# A minibinder against Succinimonas dihydroneopterin aldolase

Target, dihydroneopterin aldolase from Succinimonas: MTADMKAETAAESRADLGLAAEPDAVIIRDLTLNCILGILPEERVNPQRVICSAELYTDLSRALTHDDIAETMNYARAAEIISAVAGAQKAGTAEYLTGRIIAALREEFGARLQGIQLEIRKPDILPGTTVAGVRVKRMFRGGND

Starting binder: MKEYYRMLAKIAFQVNQYINEIQEYAKDKEKKKEVIDEMFKVWEMIGEARDAIAEGKSEEEVKKMYEEVKKGFEEVSKMYEELLAESQ

Predicted complex (target, then binder):
Amino acid sequence: MTADMKAETAAESRADLGLAAEPDAVIIRDLTLNCILGILPEERVNPQRVICSAELYTDLSRALTHDDIAETMNYARAAEIISAVAGAQKAGTAEYLTGRIIAALREEFGARLQGIQLEIRKPDILPGTTVAGVRVKRMFRGGND
Amino acid sequence: MKEYYRMLAKIAFQVNQYINEIQEYAKDKEKKKEVIDEMFKVWEMIGEARDAIAEGKSEEEVKKMYEEVKKGFEEVSKMYEELLAESQ
């Protein structure tokens, strides 16, 4: 029971770290966005339907044992931020829109956001039921970047 | 200024939800397009306000921009309600 007690507690809440455990996450799945996205002339003036899913990586170990909203991450606020960026950005590419959303979420949640997986799908871009999109995963370093 | 970012984001989310509902339930294609076009003007105003915050504009200027966003949001909310009432 030494100065490593906090490190052991963090390792215990992620008990599978040495076994490639997945981080805890707050999830937004299939948020439908209406935004200008793309470089084609018609895309610059006609909003298209875009489906956004996000996994916000954060330590939920205390939230699993304490019923306190301060121990979790506000997914409603995250959805609000995603909507604001998508509506305003008028991005040429899904990759750029993804980057702008990630930046805005990092600014809002700060160090509590340990990483993010974001998926932007354009379900109406190809004929039939074919869907195209991008998925980006980023894990953030604590204040040593 | 973080409070203004959050208030603008709430409006943006609600506008996005209005558009989702209009796309699914509204039957008048010409009116649907007209209302959605007005909603995008509110989003442009939100973007301008967000840019002003990022550029370090005064709280007084940001507050004025936010009040214009609120006014536009109230107008499109009424248009949304009228459009869906007509789609019964």

All structures here were modelled, so every effect on binding is a prediction and not a measurement.

## The target's Lys90 and the binder's first helix

The first variant, E44D, outperformed the starting design in silico and became the parent. Glu44, on the binder's second helix, had both packed against the target's loop residue Lys90 and formed a salt bridge with it. Aspartate gave up the packing but kept the bridge, perhaps holding it at a smaller cost in side-chain freedom.

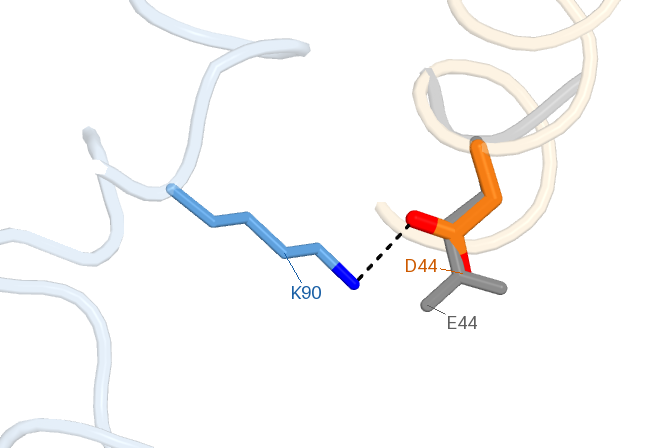
E44D beside target Lys90, with the old side chain gray, the new one orange and the target's residues blue. These views use one predicted model apiece and draw its polar contacts as dashes; the text goes by what most predictions agree on, which may be fewer bonds.

F13W was predicted to be harmless, and the parent stayed. Phe13, on the binder's first helix, lay against the target's helical residues Ala79, Glu80 and Ser83. Tryptophan covered the same patch, so the larger ring apparently found nothing more to grip.

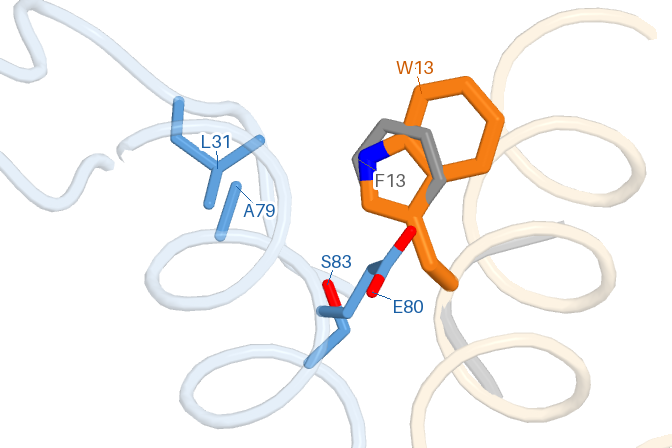
F13W with target Leu31, Ala79, Glu80 and Ser83.

K2R with K10M underperformed in silico. Near the start of the first helix, Arg2 traded lysine's hydrogen bond to the backbone of target Glu107 for one to that of Glu108, adding a salt bridge there, while binder Arg50 settled against target Ala84. Met10 still leaned on target Glu80 but lost lysine's salt bridge to it. That loss may have outweighed the gains, though the mutations were not separated.

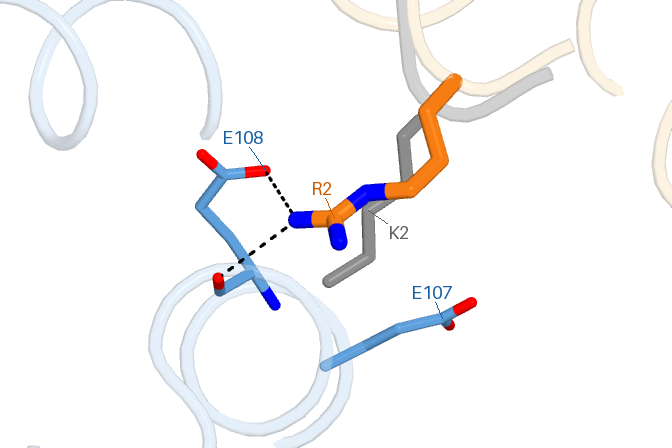
K2R with target Glu107 and Glu108.

Combining K2F and N16S was predicted to be very harmful, and the complex could not be modelled reliably. Binder Asn16 had rested on the target's strand at Leu33, hydrogen bonding to the backbone of Thr32 and Asn34 and to the Asn34 side chain. Serine is probably too short to span these partners, and phenylalanine cannot donate Lys2's hydrogen bond, so either change could have been responsible.

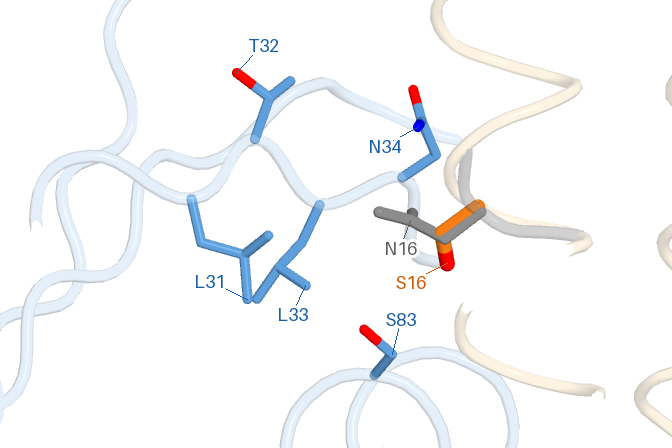
N16S laid onto the parent's pose, with target Leu31 to Asn34 and Ser83.

The F13H variant ran level with the parent in silico and was not kept. Histidine covered the same target patch as phenylalanine and added a hydrogen bond to Ser83, to no net advantage. Together with the tryptophan result, this suggested that a flat ring of almost any kind would serve.

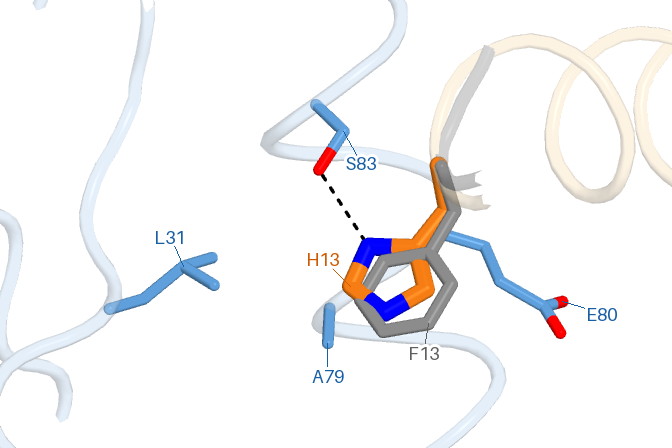
F13H with target Leu31, Ala79, Glu80 and Ser83.

D44Q was predicted to be harmful. The neutral glutamine only grazed target Lys90, and the salt bridge was gone. Elsewhere, binder Trp43 gained a hydrogen bond to the backbone of target Ser83, while binder Ala9 came away from target Ile81. Losing the charge pair was the likeliest cost.

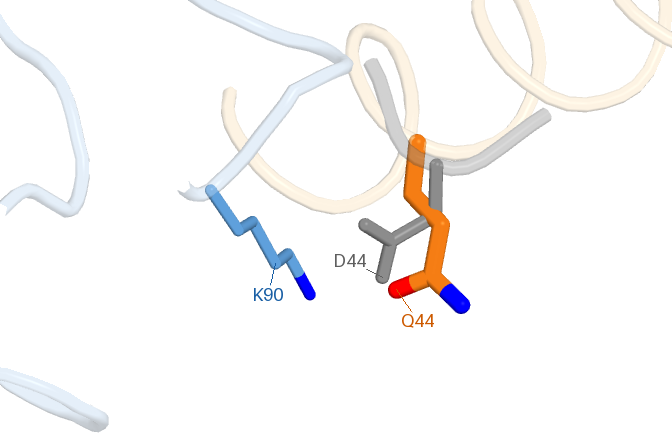
D44Q beside target Lys90.

Reversing a charge with K10E underperformed in silico. Glutamate still packed against target Glu80, but two acids now sat together where lysine had made a salt bridge, and they presumably repelled each other.

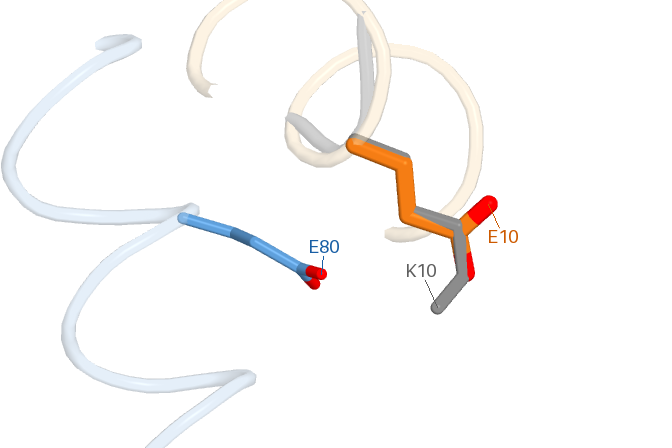
K10E beside target Glu80.

## The target's Arg77 and its strand at Asn34

R6H together with Q23N outperformed the parent in silico, and both mutations were carried forward. Binder Arg6 had formed a salt bridge with target Glu108, but at the price of lying against another positive residue, target Arg77. Histidine, likely neutral, packed against and hydrogen bonded to both. Farther along the first helix, Gln23 had hardly reached target Asn34, whereas Asn23 hydrogen bonded to it. Relief of repulsion and the new bond were both plausible contributors.

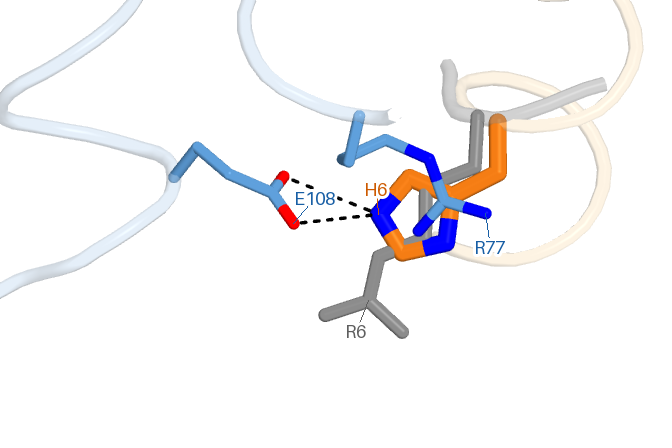
R6H with target Arg77 and Glu108.

N16D was predicted to be harmful. Aspartate stayed against target Leu33, kept the bonds to Asn34 and added one to Ser83, but lost the hydrogen bond to the Thr32 backbone. Asparagine's amide can both donate and accept, whereas a carboxylate only accepts, which probably suits an exposed strand edge less well.

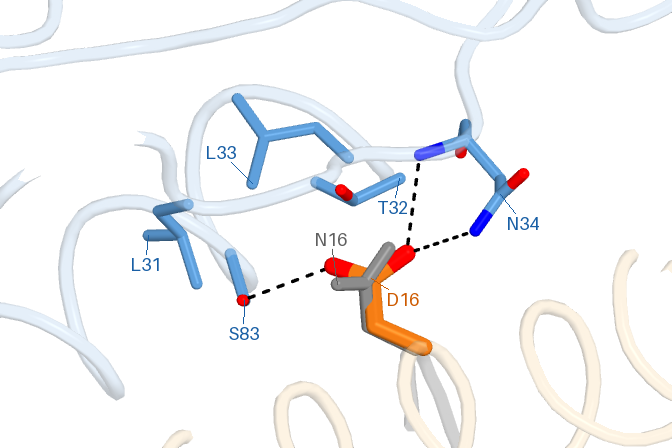
N16D with target Leu31 to Asn34 and Ser83.

A9F with N16K underperformed badly in silico and gave no trustworthy model of the complex. Binder Ala9 had sat against target Glu80 and Ile81, where a phenyl ring may not fit, and lysine could hardly reproduce Asn16's bonds to the strand. The damage could not be assigned to either mutation alone.

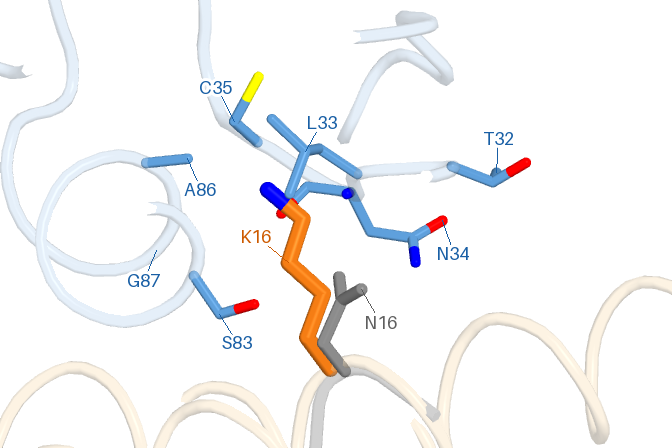
N16K laid onto the parent's pose, with target Thr32 to Cys35, Ser83, Ala86 and Gly87.

The pair N16R and Q17N was predicted to be severely harmful, again leaving the binder's placement uncertain. Binder Gln17 had only brushed target Leu31, so suspicion fell mainly on replacing the compact Asn16 amide with a long, charged arginine.

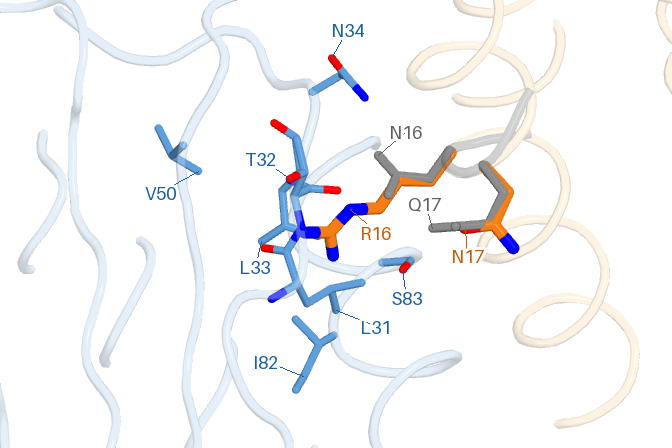
N16R and Q17N laid onto the parent's pose, with target Leu31 to Asn34, Val50, Ile82 and Ser83.

## The binder's third helix and the charge pairs

E81V was predicted to be harmless and was not adopted. This position lay on the binder's third helix, and neither glutamate nor valine made any lasting contact with the target.

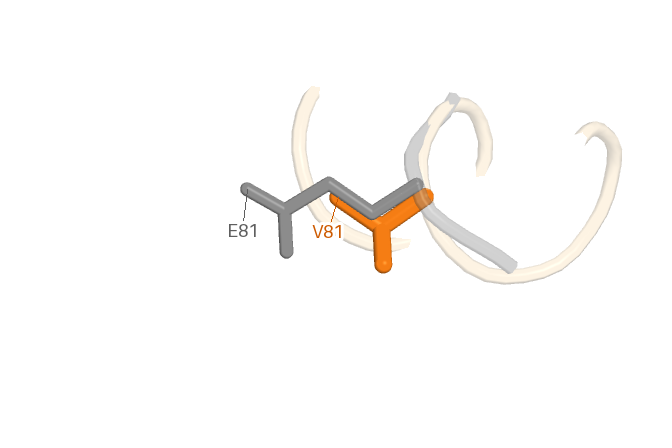
E81V, with no target residue near enough to be drawn.

F40R with D44E underperformed in silico. Phe40, on the binder's second helix, had packed on target Cys35, Ile36 and Pro47, a largely nonpolar patch that suits a ring. Arginine kept the latter two, lost Cys35 and brought a positive charge near target Lys90. Glu44 retained the salt bridge but undid the earlier gain from aspartate, so both mutations may have contributed.

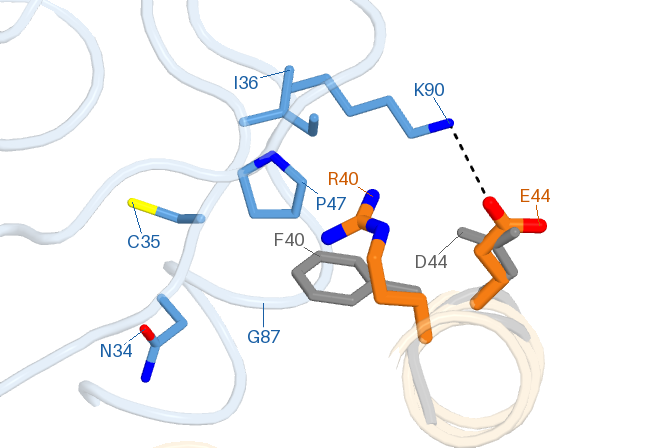
F40R and D44E with target Asn34, Cys35, Ile36, Pro47, Gly87 and Lys90.

Pairing K10F with D44N was predicted to be harmful. Phe10 still touched target Glu80 and removed lysine's like-charge approach to target Arg77, but it gave up the salt bridge. Asn44 reduced the pairing with target Lys90 to a hydrogen bond. Either lost charge pair could explain the decline, in keeping with earlier variants at both positions.

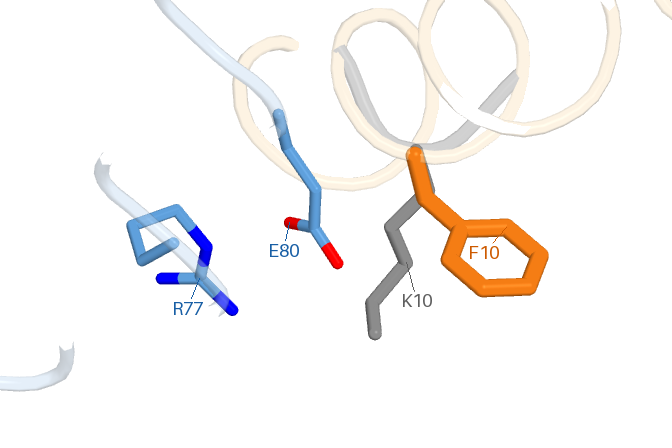
K10F with target Arg77 and Glu80.

## Around the target's Ala84 and Gly87

A12V underperformed by a wide margin in silico. Binder Ala12 had sat directly against target Ala84. Valine touched Ser83 as well, and binder Arg50 reached target Ala88, but binder His6, Ala9 and Trp43 lost their packing on target Glu108, Ile81 and Gly87, respectively. Such scattered losses suggested that the branched side chain wedged the two surfaces apart.

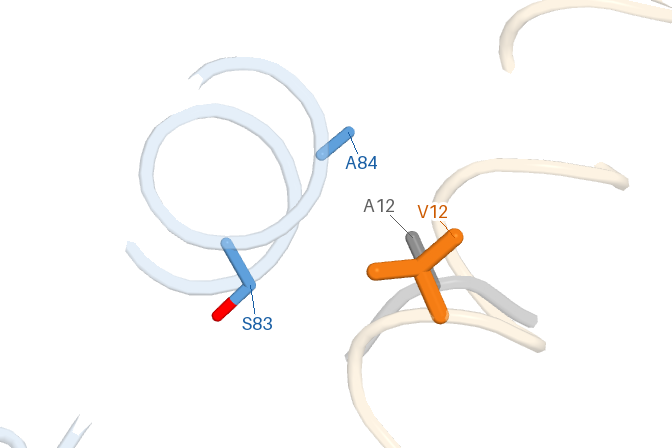
A12V with target Ser83 and Ala84.

A9N with N23T was predicted to be harmless, leaving the parent in place. Asn9 kept alanine's contacts with target Glu80 and Ile81 and extended to Ala84, while Thr23 lost the hydrogen bond to target Asn34. Either the effects cancelled or neither mattered much.

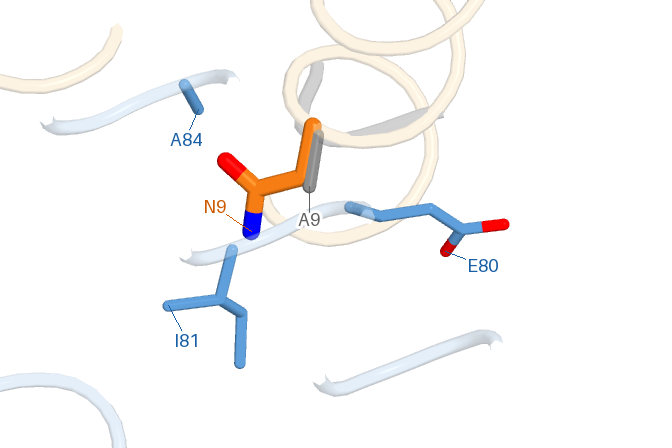
A9N with target Glu80, Ile81 and Ala84.

In silico, R50K made little difference and was set aside. Arg50, on the binder's second helix, had leaned on target Ala84, and lysine made no persistent contact at all. The arginine's packing therefore seemed dispensable.

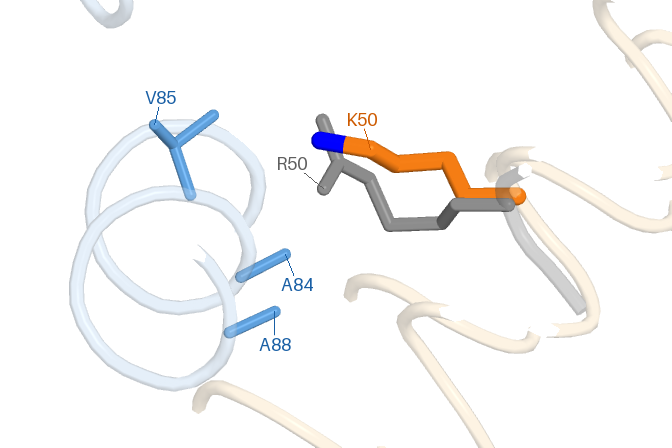
R50K with target Ala84, Val85 and Ala88.

W43F was predicted to be helpful and became the new parent. Trp43, on the binder's second helix, had packed on target Asn34 and Gly87. Phenylalanine kept only Gly87, whose lack of a side chain lets a ring lie close to the helix. At the far end of the interface, binder Lys2 gained packing on target Glu108 and a hydrogen bond to its backbone, so the smaller ring may have let the whole binder seat better.

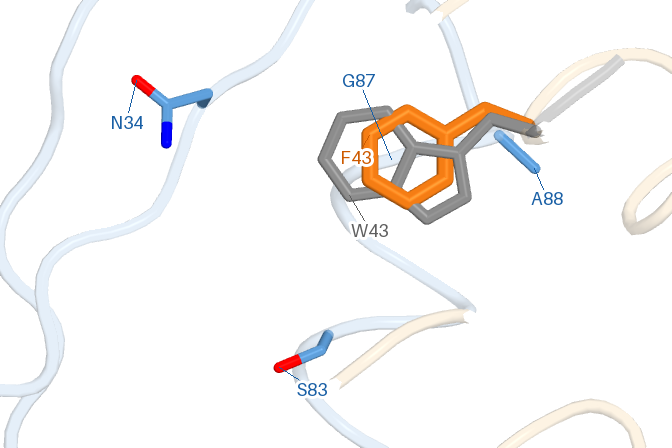
W43F with target Asn34, Ser83, Gly87 and Ala88.

R50Y matched the parent in silico and was not retained. Arg50 by now only skimmed target Ala84, Val85 and Ala104, whereas tyrosine packed on Ala84. Binder Tyr5 also met target Ile81, but binder Lys2 lost its packing on target Glu108. As with lysine, the choice of side chain here appeared to matter little.

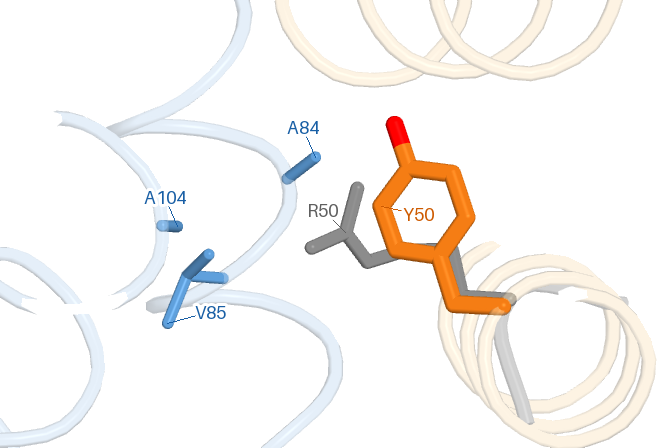
R50Y with target Ala84, Val85 and Ala104.

## What the target wants from a binder

The best design carried E44D, R6H, Q23N and W43F. It far outperformed the starting design in silico, and its interface was modelled with confidence.

Final binder: MKEYYHMLAKIAFQVNQYINEINEYAKDKEKKKEVIDEMFKVFDMIGEARDAIAEGKSEEEVKKMYEEVKKGFEEVSKMYEELLAESQ

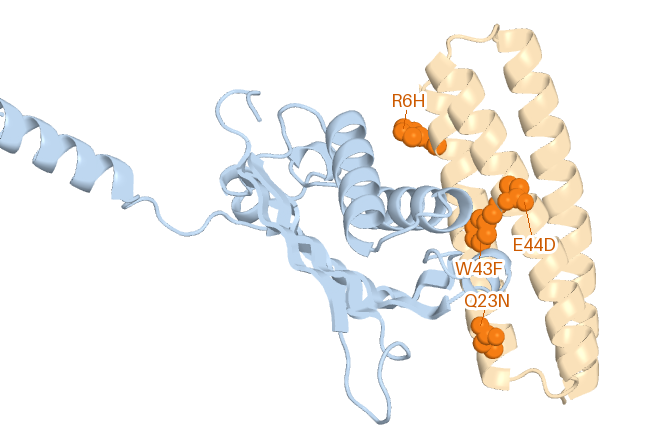
The final complex, with the target pale blue, the binder pale orange and side chains that differ from the start as orange spheres.

The predictions favored a first helix that laid amides along the target's strand at Thr32 to Asn34. Binder Asn16 appeared central, since every variant that replaced it underperformed. Binder Asn20 and Ile19 also met this strand but were never varied, and the benefit of Asn23 was not isolated.

Against the target's helix, the models favored alanine at binder position 12 and a ring at 13, with some latitude for a modest side chain at 9. On the second helix, they preferred phenylalanine at 40, over the target's Cys35, Ile36 and Pro47, and at 43, over its Gly87. Binder positions 50 and 81 tolerated the changes tried.

The favored polar partners were Asp44 for target Lys90, His6 between target Arg77 and Glu108, and Lys2 at the Glu108 backbone. Lysine was also preferred at position 10, beside target Glu80, although the final model showed packing there without the salt bridge. The predictions argued against added bulk facing target Ala84 from position 12, an acid facing Glu80, a neutral or positive group facing Lys90 in place of or beside the acid, and any replacement of Asn16.